Side-chain changes in an antibody Fv modelled against a DUF2093 domain-containing protein

Target, a DUF2093 domain-containing protein from Alphaproteobacteria: MNDTPILHGQAAELIYDDGQFHVRTAGTHVLCAVTGRPISLTELKYWSVERQEPYATAAIGLKRMQELSAARKREG

Starting Fv: VH: EVKLLESGPGLVAPSESLSITCTISGFSLTDNVISWIRQPPGKGLEWLGVIYDDGETLFNSLFKSRLSITRDNSKSQVFLEMDSLQTDDTAMYYCAKNEPRQGIAYWGQGTSVTVSS VL: EIVMTQSPKFMSTSIGDRVNITCKATQNVNNYLTWYQQKPGQSPQALIFLASNRVTGVPARFTGSGSGTDFTLTINNVKSEDLADYFCLQSAFPEYTFGSGTKLEIK

Backbone model:
Amino acid sequence: MNDTPILHGQAAELIYDDGQFHVRTAGTHVLCAVTGRPISLTELKYWSVERQEPYATAAIGLKRMQELSAARKREG
Amino acid sequence: EVKLLESGPGLVAPSESLSITCTISGFSLTDNVISWIRQPPGKGLEWLGVIYDDGETLFNSLFKSRLSITRDNSKSQVFLEMDSLQTDDTAMYYCAKNEPRQGIAYWGQGTSVTVSS
Amino acid sequence: EIVMTQSPKFMSTSIGDRVNITCKATQNVNNYLTWYQQKPGQSPQALIFLASNRVTGVPARFTGSGSGTDFTLTINNVKSEDLADYFCLQSAFPEYTFGSGTKLEIK
Repeated sequence: MNDTPILHGQAAELIYDDGQFHVRTAGTHVLCAVTGRPISLTELKYWSVERQEPYATAAIGLKRMQELSAARKREG
Repeated sequence: EVKLLESGPGLVAPSESLSITCTISGFSLTDNVISWIRQPPGKGLEWLGVIYDDGETLFNSLFKSRLSITRDNSKSQVFLEMDSLQTDDTAMYYCAKNEPRQGIAYWGQGTSVTVSS
Repeated sequence: EIVMTQSPKFMSTSIGDRVNITCKATQNVNNYLTWYQQKPGQSPQALIFLASNRVTGVPARFTGSGSGTDFTLTINNVKSEDLADYFCLQSAFPEYTFGSGTKLEIK
């Protein structure tokens, strides 16, 4: 953990698309939109295109999507 | 309401260890990230380290040989351990909730630790 | 290692004044910069996140600006309740760094 390359680089800015992301500003990592945990760009696999949000794990992403869906149904 | 409350020993003798418990309420510790910070009297803030939602830790390089951070999600508690305290470790110790992109968003009230022979 | 240097270290000002506090980073931190206020006897409270966004409930007289390595917290129309220490924090790197701090006193 303490000696990984991610510790020595700055956060990136990405644009998320279906099946890929594009680098807007160079960096080594992004921050999980739910937890704030750094995710290296080489390990980043989960994001929402609609919300432009990266997630550390599939479970975190799914939980986030379920929470937002429940909120919309209560409003609708 | 987000709340964090530190509980520590108050007074520690030199060369002994410090243990502080952070008890949280108003949010689930599960999926959340907690930092530890200290502030020597009349001085600035020193970030000590963090425990992530998956239990991984990262420590300030200056302190990493003396620090341990653990969590118990079922008790809504996070624990700081620091070894080999000296008088210059006298400080207010805080736990705090990290937020994405905000860094450290919500702070506990702090607990005062005095290291004195 | 990222060093965050604040200026001035100490400032004495009058009610109604405009105050600028700067924070300079030794490396690019993009906009991952948070400002904190710590009133006497209290824990720090966040004022501004992502360099320029006010935390809910923070008065509009507090504004943040800058990006990259140079950041400014501006307090317009200083009030007596603004007596505090002010700190910046970079969170662009996983090892977080606080600025050296600025003590604001009211004449």

Binder residues are marked HC (heavy chain) or LC (light chain) and numbered sequentially along each chain; unmarked residues belong to the target. All structures and binding outcomes were computed, not measured.

In the starting model, the HC loops covered Ala33 to Pro38, with salt bridges to Arg37 and Lys63. The LC loops lay against Leu7 to Ala11, His29 and Leu31. Each variant was compared with the template, the best design up to that point.

1. Phenylalanine was put in place of HC Glu56, which grazed Met1. In this model, binding appeared no better or worse. The ring packed on Asn2, Arg37 and Pro38, but the salt bridge from HC Asp53 to Arg37 was lost. Gains and losses elsewhere and at the ring may have cancelled.

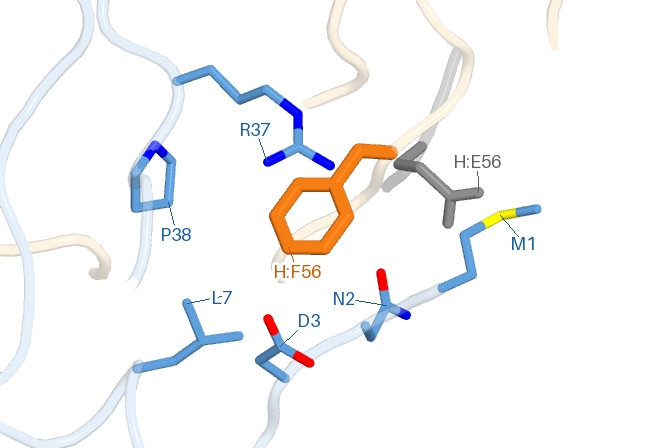
Phenylalanine in place of HC Glu56 near Asn2, Arg37 and Pro38, with the old side chain gray, the new one orange and target residues blue. The close-ups each come from a single predicted structure, whose polar contacts are dashed; the description keeps to bonds found in a majority of the models.

2. Serine in place of HC Asp54 removed a carboxylate that formed a salt bridge with Arg37. The predicted influence on binding was neutral. Serine still packed on Arg37, and neighboring HC Asp53 kept its own salt bridge, which probably made the second charge dispensable.

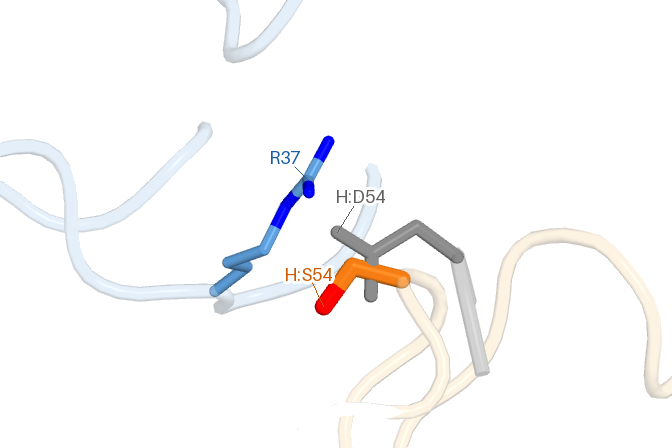
Serine in place of HC Asp54, beside Arg37.

3. Serine was tested in place of HC Asp53, which packed on Thr35 and paired with Arg37. The computed effect on binding was unfavorable. No reliable pose emerged, suggesting that this aspartate mattered more than its neighbor in seating the loop against Arg37.

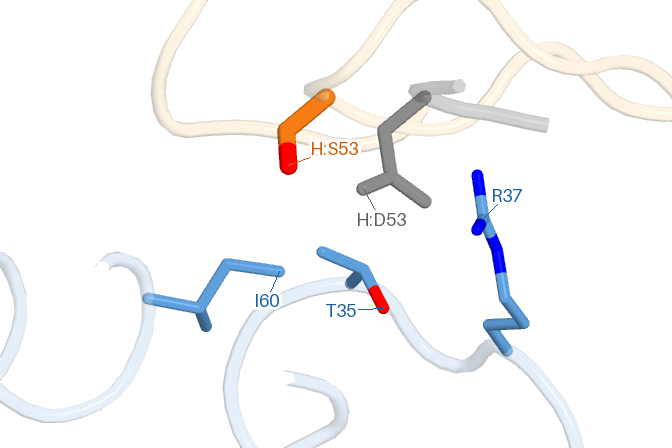
Serine in place of HC Asp53, with Thr35, Arg37 and Ile60.

4. Leucine went in place of HC Tyr52, which rested against Met1, Arg37 and Pro38. The variant was predicted to bind more loosely and could not be placed with confidence. An aromatic face can stack on arginine and proline, and a branched aliphatic group probably could not substitute.

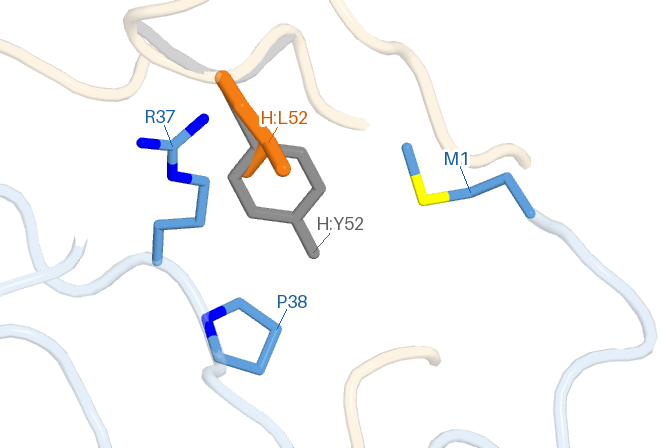
Leucine in place of HC Tyr52, overlaid on the template's pose with Met1, Arg37 and Pro38.

5. Serine in place of HC Tyr52 kept a hydroxyl but removed the ring from those same three residues. Predicted binding suffered, again with no dependable pose. Since neither a hydrophobic nor a small polar residue sufficed, the ring's size and shape were the likely requirement.

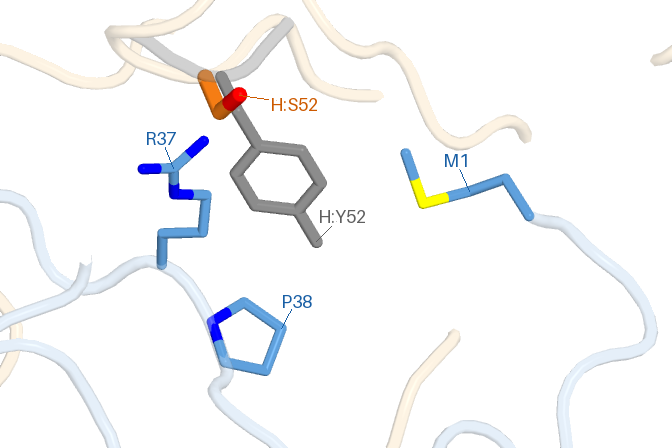
Serine in place of HC Tyr52, overlaid on the template's pose with Met1, Arg37 and Pro38.

6. Tryptophan in place of HC Asp53 introduced bulk at the contact with Thr35 and Arg37. In the model, the Fv appeared worse at binding, and its position was uncertain. Small and large neutral residues had now both fallen short, pointing to a need for a compact acid.

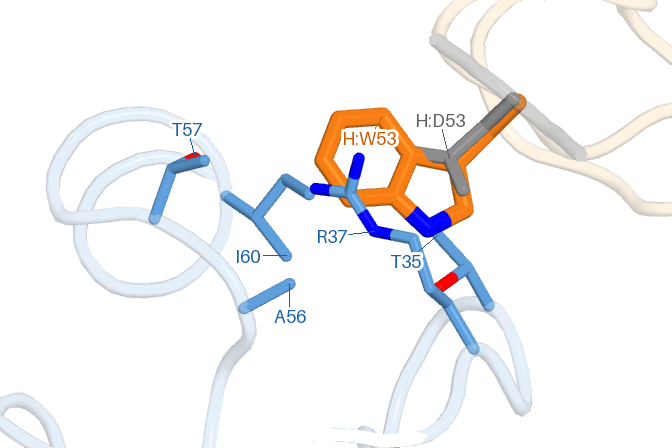
Tryptophan in place of HC Asp53, overlaid on the template's pose with Thr35, Arg37 and Ile60.

7. Proline was put in place of LC Glu95, which had no consistent contact with the target. The change favored predicted binding, and the variant became the template. Proline made no steady contact either, but the pose shifted: HC Arg101 gained a backbone-to-backbone hydrogen bond with Ala33, while HC Pro100 stopped packing on that residue. Proline restricts the backbone, so it may have acted indirectly by shaping the third LC loop.

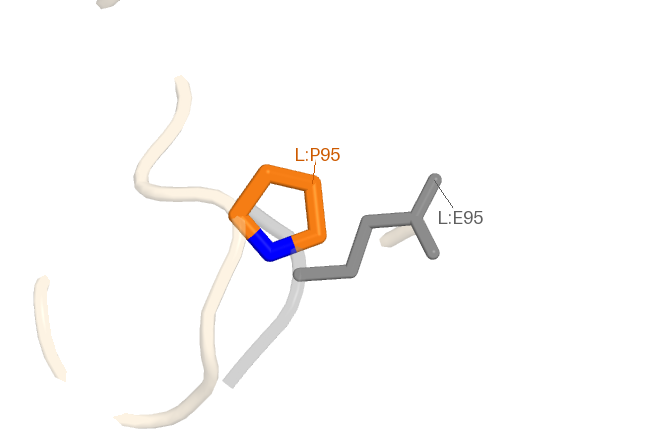
Proline in place of LC Glu95, with no target residue close enough to be drawn.

8. Leucine was evaluated in place of LC Asn30, which hydrogen-bonded to the Ala11 backbone and packed on Glu13. The prediction was favorable, and the change was carried forward. Leucine packed on Ala11, Glu13 and Thr25, and covering their nonpolar atoms probably outweighed the lost hydrogen bond. HC Arg101 also came close to the like-charged Arg64, a possible liability.

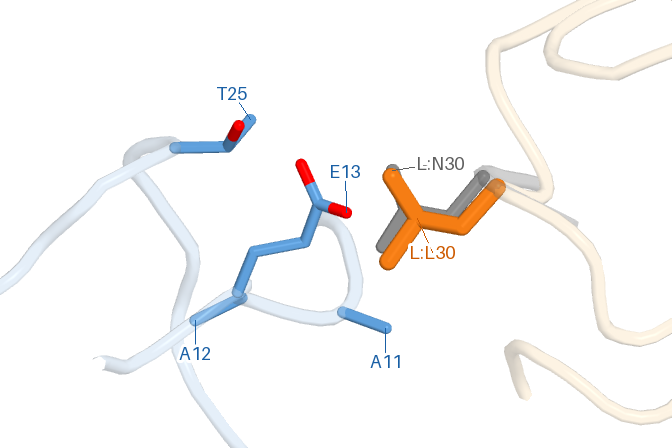
Leucine in place of LC Asn30, with Ala11, Glu13 and Thr25.

9. Alanine in place of HC Leu58 shortened a side chain that only brushed Pro38. The model indicated a looser binder, and the leucine was kept. Alanine had no steady contact with the target. So light a contact hardly explained the decline, although leucine may also have supported the surrounding loops.

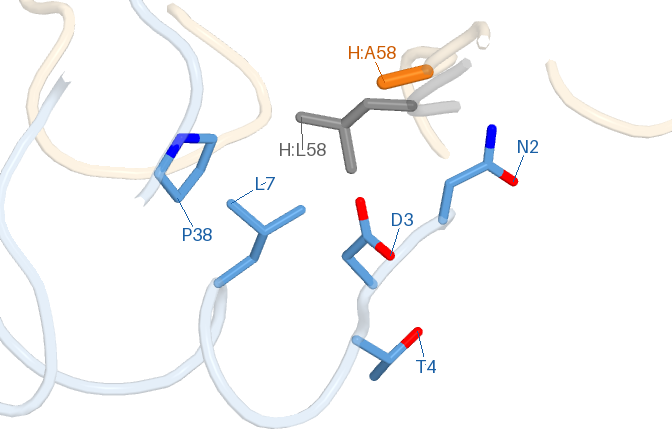
Alanine in place of HC Leu58, near Leu7 and Pro38.

10. Glutamine went in place of LC Phe93, which packed on Leu7, Gly9 and His29. Predicted binding improved, and this variant became the template. Glutamine only lightly touched Gly9, Gln10, Ala11 and His29, so the contacts did not account for the gain. A flexible polar side chain may have suited the loop's backbone groups better than a rigid ring.

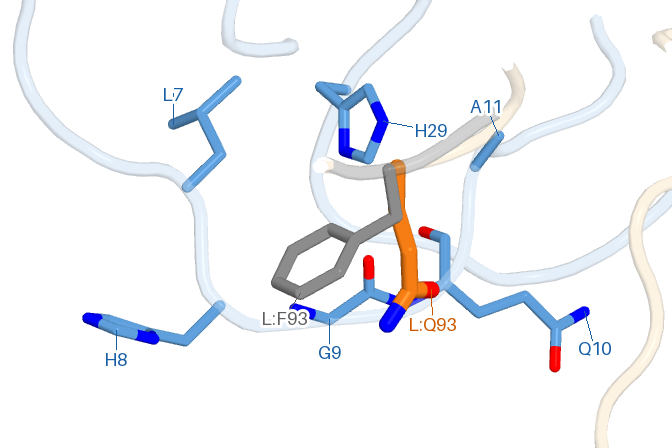
Glutamine in place of LC Phe93, with Leu7, Gly9, Gln10, Ala11 and His29.

11. Alanine was put in place of HC Pro100, which packed on Val34. Modelled binding appeared neither better nor worse. Unlike proline, alanine has a backbone NH, and it formed a backbone-to-backbone hydrogen bond with Gly36. HC Arg101 left Arg64 and traded its hydrogen bond with Ala33 for packing on Leu31, Cys32 and Ala33. The two arrangements seemed comparable.

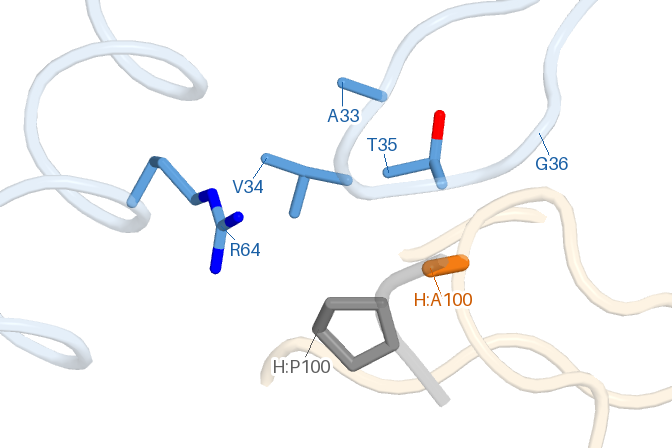
Alanine in place of HC Pro100, with Ala33 to Gly36 and Arg64.

12. Leucine in place of LC Asn28 altered a side chain that lay against Gln10. Its computed influence on binding was neutral. Leucine packed on the same residue and found no other partner, which probably explained why it did not repeat the benefit seen at LC position 30.

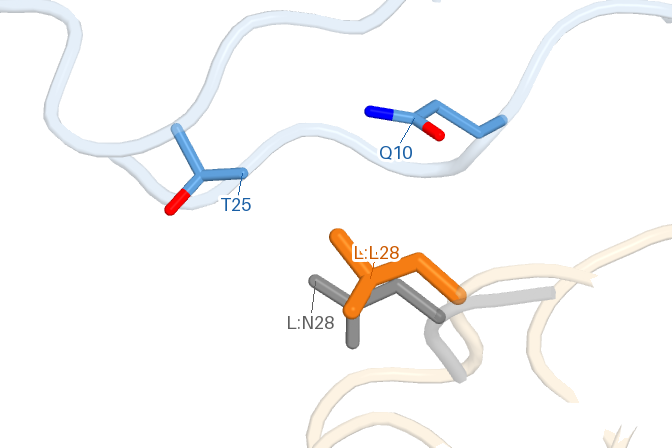
Leucine in place of LC Asn28, with Gln10 and Thr25.

13. Valine was tested in place of LC Pro94, which made slight contact with Leu7 and Pro38. The predicted effect was neutral. Valine grazed only Leu7, while hydrogen bonds appeared from HC Asn98 to the Thr35 backbone and from LC Gln93 to the Gly9 backbone. Either small nonpolar residue evidently fitted, and the added bonds brought no net gain.

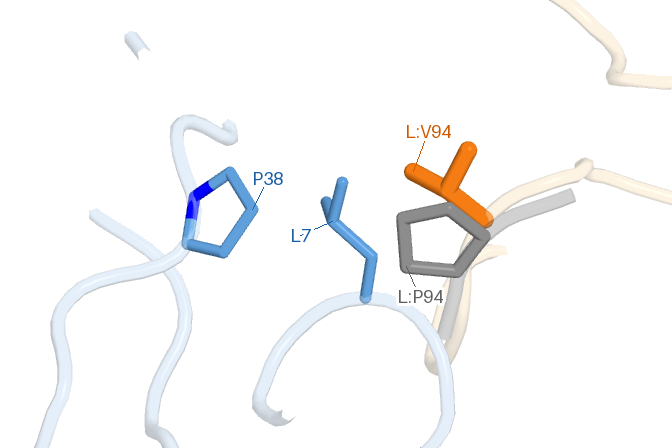
Valine in place of LC Pro94, with Leu7 and Pro38.

14. Glycine in place of HC Pro100 removed the ring that met Val34. The variant was expected to bind neither more tightly nor more loosely. Glycine skimmed Cys32 to Gly36, and HC Arg101 rearranged as it had with alanine. Proline's rigidity therefore seemed unnecessary here.

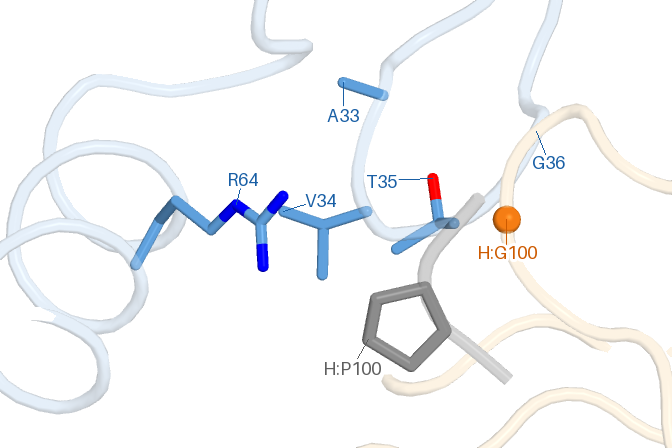
Glycine in place of HC Pro100, with Ala33 to Gly36 and Arg64.

15. Isoleucine went in place of LC Tyr96, which lay just within reach of Gly36 and Pro38. Predicted binding was essentially unaffected. Isoleucine made no consistent target contact, implying that this ring, unlike that of HC Tyr52, contributed little.

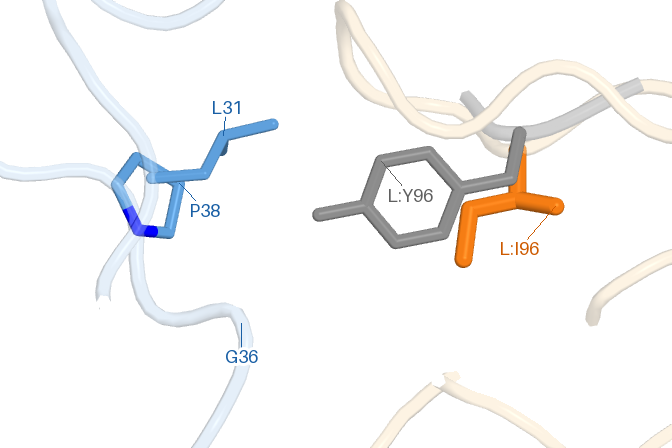
Isoleucine in place of LC Tyr96, with Leu31, Gly36 and Pro38.

16. Leucine was put in place of LC Ala92, whose backbone hydrogen-bonded to His29. The model showed poorer binding, and the alanine was kept. Leucine packed on Ala11, but the His29 bond disappeared, as did the contact of LC Leu30 with Ala11 and the HC Asp53 salt bridge. The larger side chain probably displaced the interface, and new hydrogen bonds from LC Gln93 to the Leu7 and Gly9 backbones did not compensate.

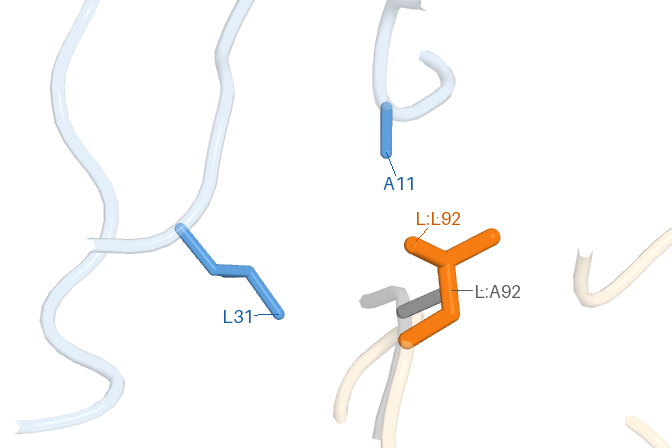
Leucine in place of LC Ala92, with Ala11 and Leu31.

The best design overall was variant 10, with proline in place of LC Glu95, leucine in place of LC Asn30 and glutamine in place of LC Phe93. It was predicted to bind far better than the starting Fv, with a confidently modelled interface.

Final Fv: VH: EVKLLESGPGLVAPSESLSITCTISGFSLTDNVISWIRQPPGKGLEWLGVIYDDGETLFNSLFKSRLSITRDNSKSQVFLEMDSLQTDDTAMYYCAKNEPRQGIAYWGQGTSVTVSS VL: EIVMTQSPKFMSTSIGDRVNITCKATQNVLNYLTWYQQKPGQSPQALIFLASNRVTGVPARFTGSGSGTDFTLTINNVKSEDLADYFCLQSAQPPYTFGSGTKLEIK

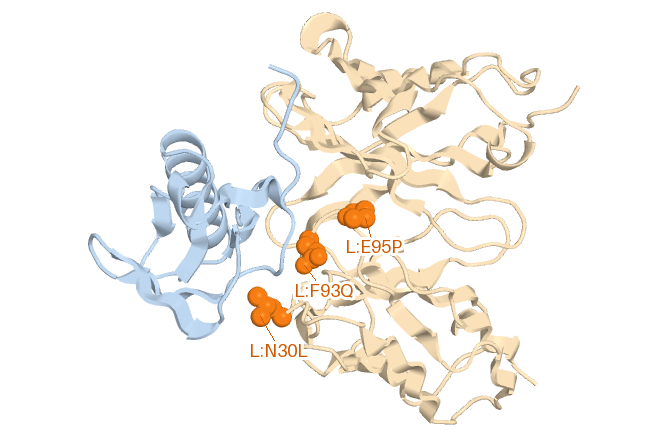
The final complex, with the target pale blue, the binder pale orange and the side chains that differ from the start as orange spheres.

The predictions favored an aromatic and acidic cluster around Arg37. HC Tyr52 and HC Asp53 tolerated neither of the replacements tried at each, whereas HC Asp54 and HC Glu56, which also paired with Arg37 in the final model, could be changed singly. HC Leu58 was preferred to alanine beside Pro38. Contacts of HC Asp31 with Lys63, HC Val33 with Thr35 and LC Tyr32 with Leu31 persisted but were not tested.

On the LC, the predictions favored leucine at position 30 against Ala11, Glu13 and Thr25, a small residue at 92 with its backbone bonded to His29, polar glutamine over phenylalanine at 93, and proline at 95. HC position 100 and LC positions 28, 94 and 96 accepted the alternatives tried. The changes to avoid were removing the HC Tyr52 ring or the HC Asp53 carboxylate, trimming HC Leu58, and adding bulk at LC position 92.